User: A loop glutamate, set between a methionine and a proline, stands out in a largely nonpolar site on bacterial limonene-1,2-epoxide hydrolase. What does an antibody Fv need to fit there?

Target: MSDSKQQVLDFIEAWNRLDYDAIYAAMADDIFYHNIPMEPCVGIDAVRAFFEGSGMGSDGAEWIVHHIVAEGDTVLTERTDKFRINGQWIAIRVMGTFEMREGKIAKWRDYFDLAEFQNQMAAAMGAAAS

Starting design: VH: QVQLVQSGAEVRKPGASTKVSCKASGYNFTDSSMHWVRQAPGQGLEWMGIIYPRSGHTTYAQKLQGRVTMTRDTSTSTVYMELSSLRSEDTAVYYCARLPTFFTDSGNNKDYWGQGTLVTVSS VL: QSVLTQPSSVSGTPGQRVTISCSGSSSNIANSIVNWYQQLPGTAPKLLIYGNSLRASGVPDRFSGSKSGTSASLAISGLQSEDEADYYCAAEHPILGPAVFGGGTKLTVL

Modelled complex:
């Protein structure tokens, strides 16, 4: 298994433990994190603000890797990212790419259905859909 | 330099529709979301909705759901806001805006607003 | 629909520190990013604070923002006459989107 593939698997396992210190330590300070339907988060502080502001994974997480392949420092994943918010499980089907640099995630892009994500998030938060 | 240039002022009758355009320049159009915000005379700001130009995904304020439609044309870097079934209380200045949420890739943490489009709904 | 409550007006004298509150709930402020906007008469709004506490480009450090629980606050130290304007808080959830504006606060510099 390539070092980059294992590093991404370790990162996903850090999410499964809700180990935020390990999650952020796996990212480069200048990380480019892009949920493709949305605007990118640039830099570790923006990523932290995004995760903290969304409440993702506060009660639990189960990120399931269906397929993972690597070519050099590029890692491609097919996942179902499950996380618990306010006692409710949501599950988002994701195709994601990771570009590694010196053992850290430099670029991370996730492709998914934003309306599906928003609908589940709204139900879990108890908020009226806008 | 980032610019948002809106179409000109309009006068409409109750029950009609209005469609305001907002042409963006000076940045990669599909990299940023676009908000629409309106302000009735002497009133506060009211968020209408957001469009993500890359996907075309939209989210609208609940109050306006069913009357507002936002679209974009990536070939002209233009977003559109259409409001139907107009009422006198829809009289307002309508702004398009590129608002930072909490991130930039270059420290670009500035908002950009169109010049505003006055839409007057009068009987 | 979420509601953000601001005082309708606040006042101060030059050199003073004033604060403008923005009260919400767990469904908006607690789980959202709070931004602050200034609007001078006859102009489009201008971003002051984004990401709860970060100053937008060109905003003096006498403007500061904070968020705690279901409340957010904009503080203006060293008040100047040109600070007389309307001020709006706005809340946005990173995933759910919609920015909700507070009702606005008119700041008068006496």
């Amino acid at each position: 298994m390539s070092d980059s593939k294992q590093q991404v698997l370790d990162f996903i396992e850090a999410w499964n433990r809700l180990d935020y210190d390990a999650i952020y330590a796996a990212m480069a300070d200048d990380i480019f994190y892009h949920n493709i339907p949305m605007e990118p988060c640039v830099g570790i502080d923006a990523v932290r603000a995004f995760f903290e502001g969304s409440g993702m994974g506060s009660d639990g997480a189960e990120w399931i890797v269906h397929h993972i392949v690597a070519e050099g420092d590029t890692v491609l994943t097919e996942r179902t990212d499950k996380f618990r918010i306010n006692g409710q499980w949501i599950a988002i089907r994701v195709m994601g790419t990771f570009e590694m640099r010196e053992g850290k995630i430099a670029k991370w892009r996730d492709y998914f259905d934003l309306a599906e994500f928003q609908n589940q998030m709204a139900a879990a938060m108890g908020a009226a859909a806008s | 330099q980032v610019q948002l240039v809106q179409s000109g002022a309009e006068v409409r009758k109750p029950g009609a529709s209005t469609k305001v355009s907002c042409k963006a320049s000076g940045y990669n159009f599909t990299d940023s979301s676009m908000h629409w915000v309106r302000q009735a005379p002497g009133q506060g700001l009211e968020w209408m909705g957001i469009i993500y130009p890359r996907s075309g995904h939209t989210t609208y304020a609940q109050k306006l759901q069913g009357r507002v439609t936002m679209t974009r044309d990536t070939s002209t870097s233009t977003v559109y806001m259409e409001l139907s079934s107009l009422r006198s209380e829809d009289t307002a200045v309508y702004y398009c805006a590129r608002l930072p949420t909490f991130f930039t890739d270059s420290g670009n943490n500035k908002d950009y607003w169109g010049q505003g489009t006055l839409v007057t709904v009068s009987s | 629909q979420s509601v953000l409550t601001q005082p309708s007006s606040v006042s101060g004298t030059p050199g003073q520190r004033v604060t403008i509150s923005c009260s919400g709930s767990s469904s908006n402020i607690a789980n959202s990013i709070v931004n602050w906007y200034q609007q001078l008469p006859g102009t489009a709004p201008k971003l002051l604070i984004y990401g709860n506490s970060l100053r937008a480009s060109g905003v003096p450090d006498r403007f500061s923002g904070s968020k705690s629980g279901t409340s957010a606050s904009l503080a203006i130290s060293g008040l100047q006459s040109e600070d007389e304007a309307d001020y709006y808080c706005a809340a946005e959830h990173p995933i759910l989107g919609p920015a909700v504006f507070g009702g606005g606060t008119k700041l008068t510099v006496l």

Reply: The heavy chain meets that loop, while the light chain lies against neighbouring helices. All structures and effects here come from computation, not experiment. Binder residues carry H: or L:, target residues have no prefix, and numbering is sequential along each chain.

User: H:Ser33 hydrogen-bonds to the glutamate, Glu39, and L:Ile95 sits among Met38, Phe50, Phe117, Gln118 and Met121. What happens with H:Ser33 to Asn plus L:Ile95 to Met?

Reply: The pair is predicted to impair binding greatly, leaving no reliable pose. Flexible methionine may fill the hydrophobic patch less well than branched isoleucine, but either mutation could be responsible.

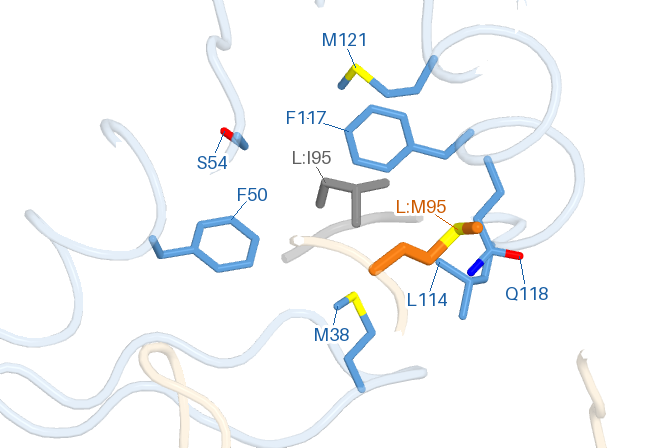
L:Ile95 to Met overlaid on the earlier pose near Phe50, Phe117 and Met121, with the old side chain gray, the new one orange and target residues blue. Here and below, any dashes link polar atoms that lie close in one sampled model; a bond that most other predictions lack is treated as absent in the text.

User: H:Tyr52, in CDR-H2, rests against Met38. How does H:Tyr52 to Ile fare?

Reply: It is predicted to impair binding. The new contacts are uncertain, but a flat ring probably covers the methionine better than a shorter aliphatic group.

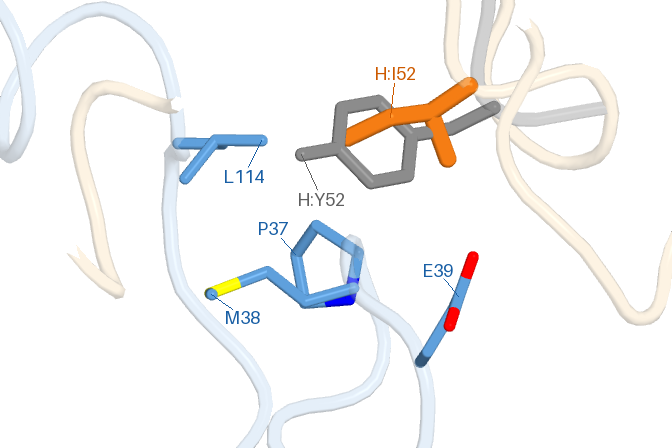
H:Tyr52 to Ile beside Pro37, Met38 and Glu39.

User: And H:Ser32 to Asp, where the CDR-H1 serine only grazes Glu39?

Reply: The prediction is impaired binding. No dependable pose emerges, though repulsion between the two carboxylates is a plausible cause.

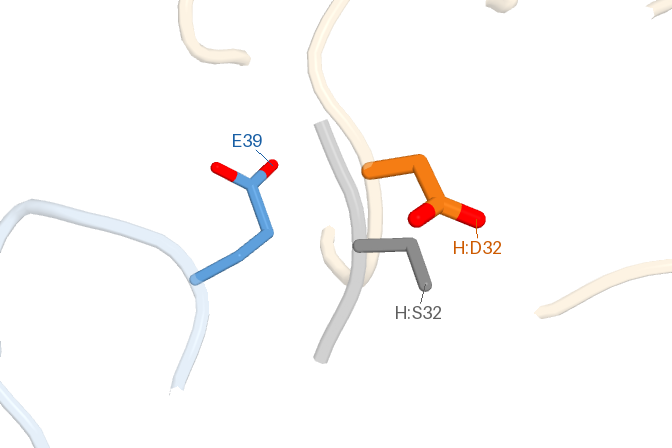
H:Ser32 to Asp near Glu39.

User: L:His93, in CDR-L3, hydrogen-bonds to the Ser54 backbone and touches Met121. What about L:His93 to Leu?

Reply: This is predicted to impair binding severely, and the placement becomes unclear. Leucine's side chain cannot hydrogen-bond, which suggests that histidine's polar contact matters.

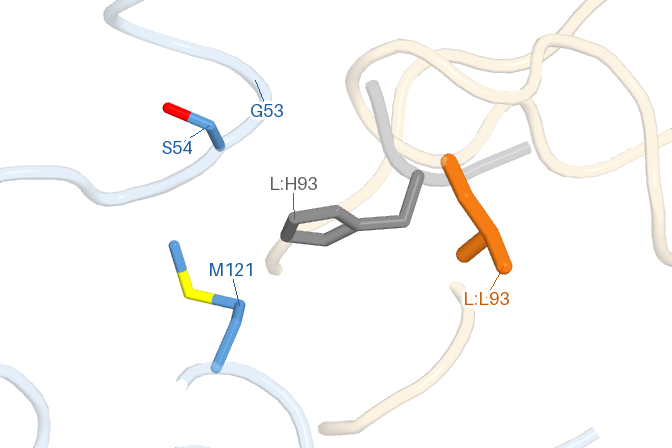
L:His93 to Leu on the earlier pose, with Gly53, Ser54 and Met121.

User: Back at the Met38 contact, what does H:Tyr52 to Leu do?

Reply: Predicted binding is greatly impaired, with no trustworthy pose. Taken with isoleucine, this implies that hydrophobicity alone cannot replace the tyrosine.

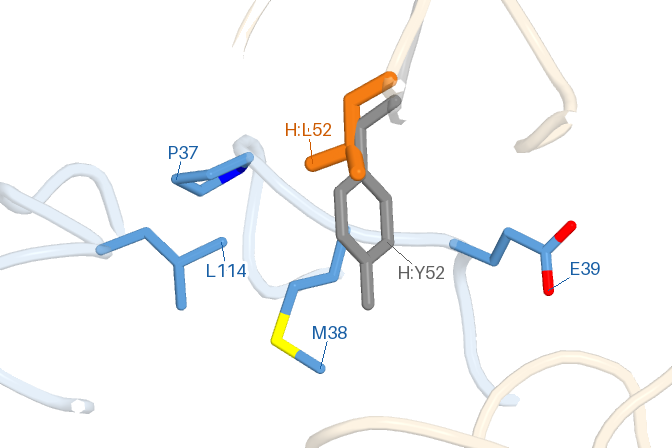
H:Tyr52 to Leu on the earlier pose, beside Met38 and Leu114.

User: H:His57, in CDR-H2, lies against Leu114 and Ala115 and hydrogen-bonds to Gln118. What follows from H:His57 to Pro?

Reply: It is expected to impair binding sharply. The contacts are unresolved, but proline cannot donate a hydrogen bond and may also distort the loop.

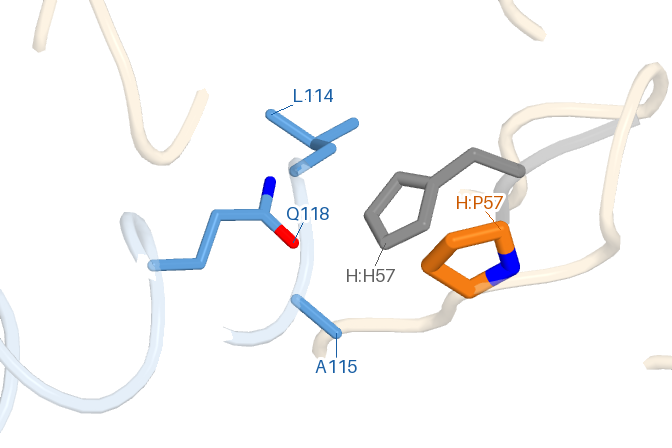
H:His57 to Pro with Leu114, Ala115 and Gln118.

User: Suppose H:Tyr52 to Leu, beside Met38, comes with H:Phe103 to Ile, where CDR-H3 touches Cys41?

Reply: Together they are predicted to impair binding, so the starting design remains the running best. The setback is milder than with H:Leu52 alone, hinting that H:Ile103 compensates somewhat, but there is no firm pose to show how.

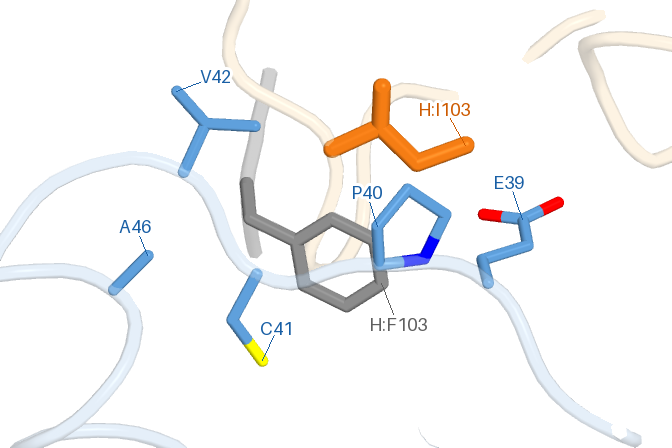
H:Phe103 to Ile near Pro40, Cys41 and Val42.

User: H:Ser33 hydrogen-bonds to Glu39 through both backbone and side chain. What about H:Ser33 to Lys?

Reply: This mutation is predicted to improve binding and joins the running best. Lysine loses the hydroxyl's bond but keeps the backbone bond and lies along Glu39, probably benefiting from its opposite charge. Elsewhere, H:Phe102 gains contact with Ala46, and L:Ser32 forms a backbone-to-backbone hydrogen bond with Gly53.

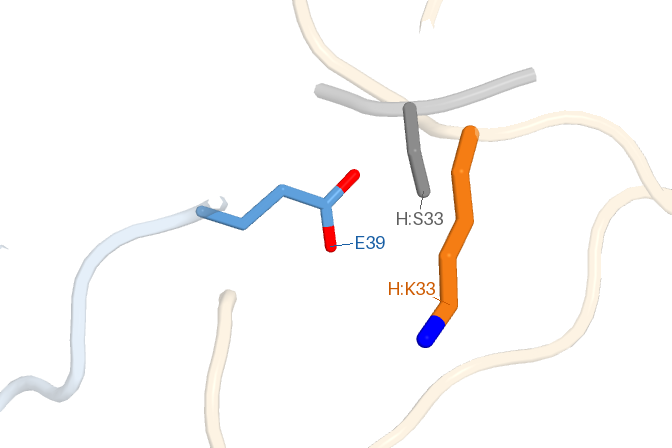
H:Ser33 to Lys beside Glu39.

User: L:Ile33, in CDR-L1, just brushes Ala49 and Gly53. How does L:Ile33 to Leu compare?

Reply: It is predicted to impair binding greatly, and the complex has no settled arrangement. Such faint contacts do not explain so large an effect.

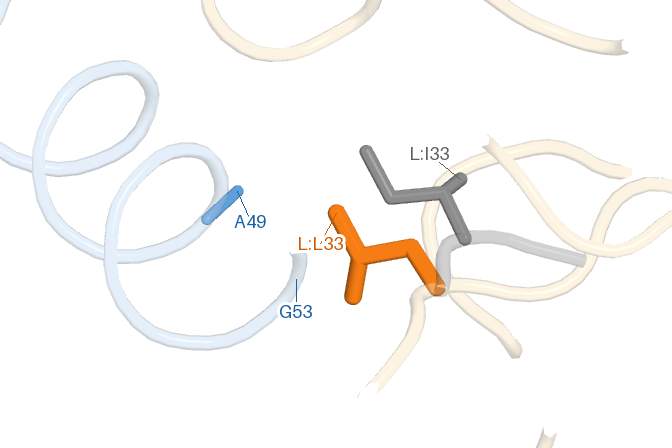
L:Ile33 to Leu on the earlier pose, with Ala49 and Gly53.

User: And L:Leu96 to Val, where CDR-L3 covers Gln118, Met121 and Ala122?

Reply: Modelled binding is impaired. Valine keeps Met121 and Ala122 but loses Gln118, probably because it is too short. H:Tyr52 also picks up Leu114, while H:Phe102 loses Ala46.

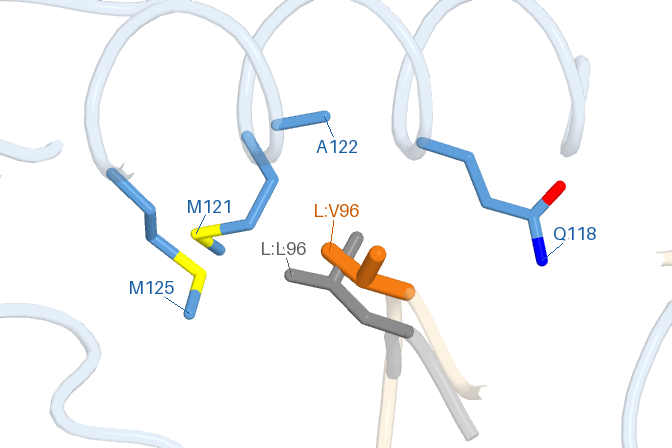
L:Leu96 to Val with Gln118, Met121 and Ala122.

User: H:Ser106, in CDR-H3, has no consistent target contact. What does H:Ser106 to Tyr do?

Reply: It is predicted to impair binding heavily. With no reliable pose, one can only suspect that the bulky ring disturbs the loop's shape.

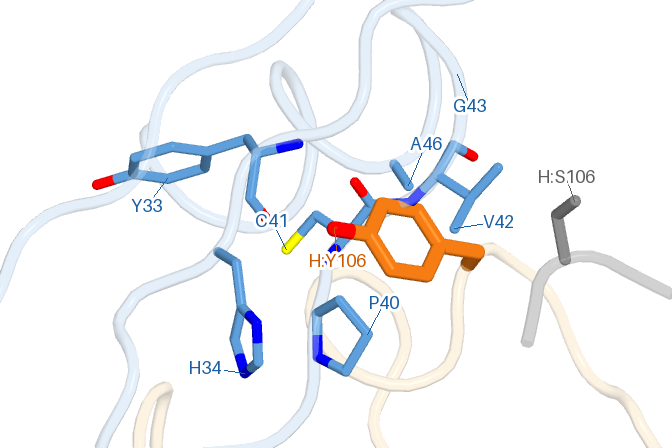
H:Ser106 to Tyr on the earlier pose, near Pro40, Cys41 and Val42.

User: What about H:Ser106 to Ala at that noncontacting position, together with L:Leu96 to Val over Gln118, Met121 and Ala122?

Reply: This trial is predicted to impair binding greatly, more than the valine alone, and its pose is uncertain. Since both larger and smaller replacements appear costly, the serine hydroxyl may support CDR-H3 internally.

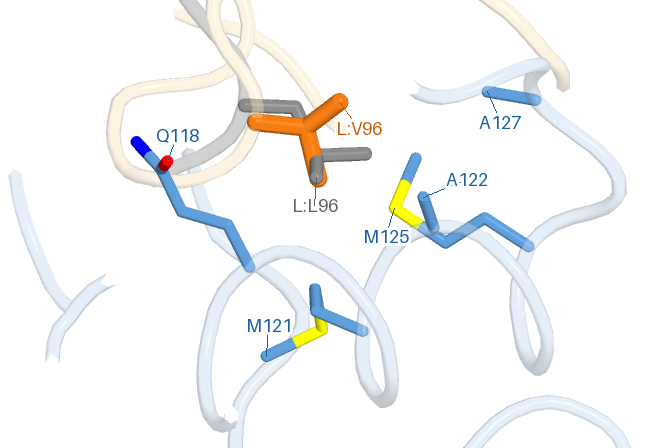
L:Leu96 to Val near Gln118, Met121 and Met125.

User: H:Tyr52 touches Met38, and H:Phe102 in CDR-H3 touches Ala46 and Ala49. How do H:Tyr52 to Lys and H:Phe102 to Trp fare together?

Reply: Predicted binding is severely impaired, with no clear placement. Losing the tyrosine may hurt again, and tryptophan may crowd the helix, but the effects cannot be separated.

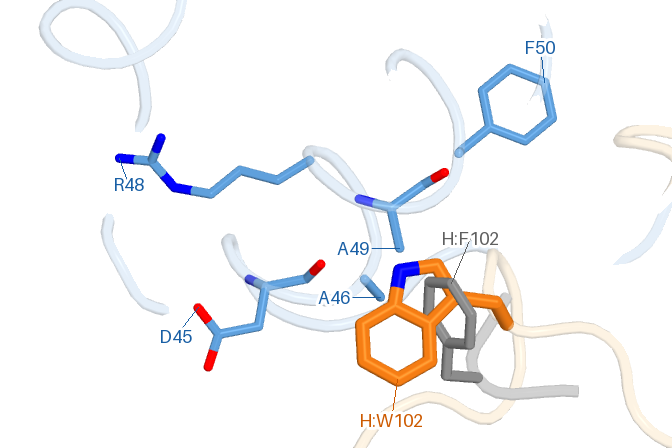
H:Phe102 to Trp on the earlier pose, beside Ala46, Ala49 and Phe50.

User: H:Phe103 now only skims Glu39 through Val42 and Ala46, while L:Pro94 in CDR-L3 rests on Phe50, Gly53 and Ser54. What about H:Phe103 to Trp with L:Pro94 to Ser?

Reply: The pair is predicted to improve binding, and both are carried forward. Tryptophan settles against Cys41, Ala46, Ala49 and Phe50, and serine hydrogen-bonds to the backbones of Phe50 and Gly53. L:Ile33 gains packing against Gly53, although L:Ser32 loses its bond there, H:Phe102 loses Ala46 and L:Ile95 loses Met38. The gain may come from the broader ring, the new hydrogen bonds or both.

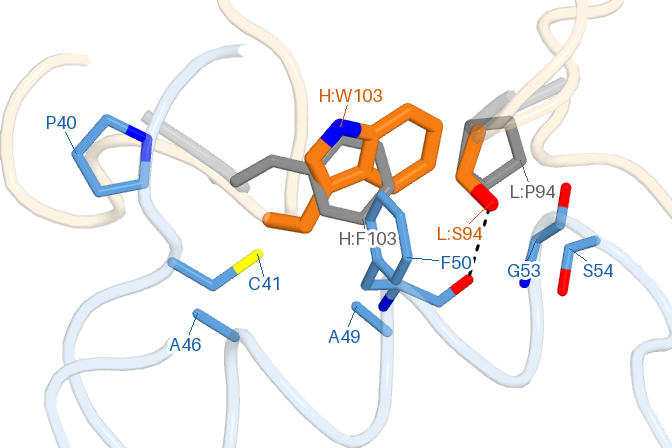
H:Phe103 to Trp and L:Pro94 to Ser with Cys41, Ala49, Phe50 and Gly53.

User: H:Thr59, in CDR-H2, hydrogen-bonds to Gln118. What happens with H:Thr59 to His?

Reply: It is predicted to impair binding greatly. No dependable contacts emerge, but the larger ring probably cannot reproduce the short hydroxyl's bonding geometry.

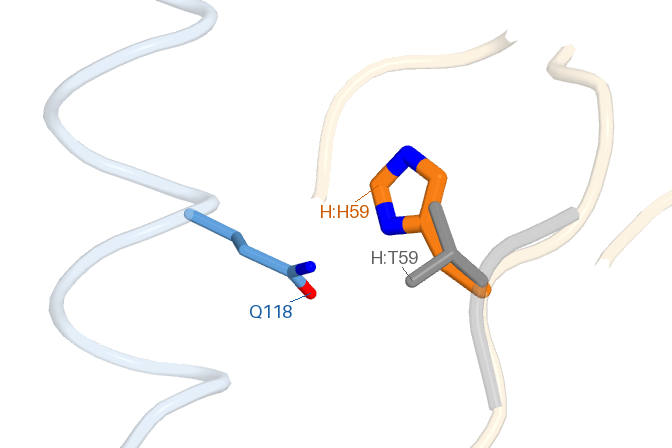
H:Thr59 to His on the earlier pose, beside Gln118.

User: And H:His57 to Trp, where histidine touches Leu114 and Ala115 and bonds to Gln118?

Reply: Computed binding is impaired. Tryptophan leans on Leu114 and Gln118 but gives up Ala115 and the hydrogen bond, and H:Tyr52 loses Met38. Extra bulk seems a poor trade for that polar contact.

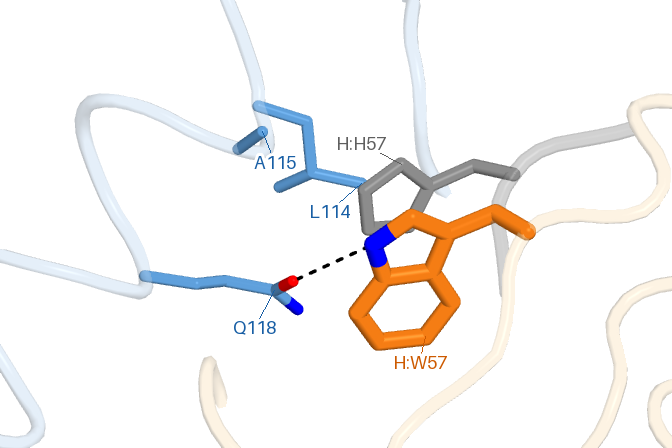
H:His57 to Trp with Leu114, Ala115 and Gln118.

User: H:Phe102 now rests against Ala49. What does H:Phe102 to Ala do?

Reply: It is predicted to improve binding greatly and enters the running best. Alanine makes only glancing contact with Ala46 and Ala49, and the L:Ser94 side chain loses its bond to Gly53. These contacts do not explain the gain, though removing bulk beside H:Trp103 may relieve crowding.

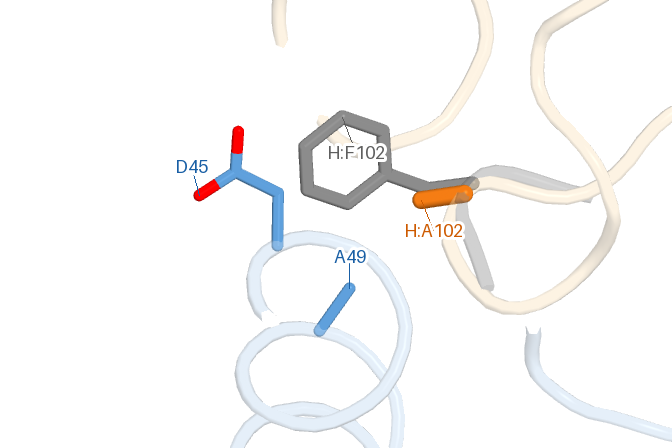
H:Phe102 to Ala near Asp45 and Ala49.

User: Which design comes out best overall?

Reply: The one combining H:Ser33 to Lys, H:Phe102 to Ala, H:Phe103 to Trp and L:Pro94 to Ser: VH: QVQLVQSGAEVRKPGASTKVSCKASGYNFTDSKMHWVRQAPGQGLEWMGIIYPRSGHTTYAQKLQGRVTMTRDTSTSTVYMELSSLRSEDTAVYYCARLPTAWTDSGNNKDYWGQGTLVTVSS VL: QSVLTQPSSVSGTPGQRVTISCSGSSSNIANSIVNWYQQLPGTAPKLLIYGNSLRASGVPDRFSGSKSGTSASLAISGLQSEDEADYYCAAEHSILGPAVFGGGTKLTVL

Its predicted binding is greatly improved over the start. The modelled interface is confident and includes a salt bridge between H:Lys33 and Glu39.

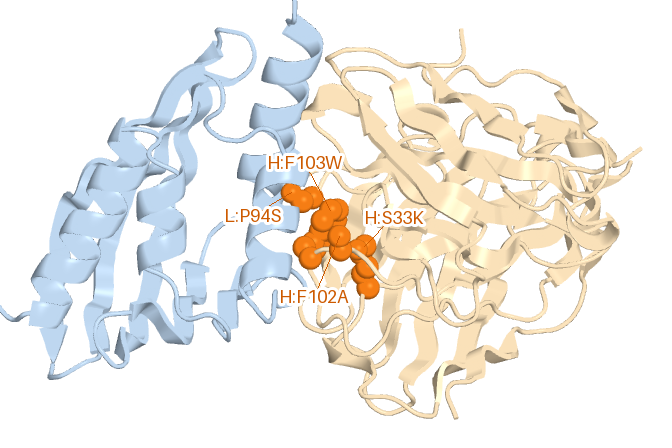
The whole final complex, with the target pale blue, the binder pale orange and side chains that differ from the start as orange spheres.

User: So what does this target want from a binder?

Reply: At the target's loop, the predictions favor a positive H:Lys33 facing Glu39 and an aromatic H:Tyr52 over Met38. Along the helices, they favor hydrophobic L:Ile95 among Phe50, Phe117 and Met121, with L:Leu96 long enough to reach Gln118. Hydrogen bonds frame that patch, from H:His57 and H:Thr59 to Gln118 and from L:His93 to the Ser54 backbone. A broad H:Trp103 and a small, polar L:Ser94 are favored as a pair around Phe50, alongside a small H:Ala102.

The predictions disfavor an acid near Glu39, aliphatic replacements for H:Tyr52 and loss of the framing hydrogen bonds. They also favor keeping L:Ile33 and H:Ser106, where mutations are costly despite little or no target contact.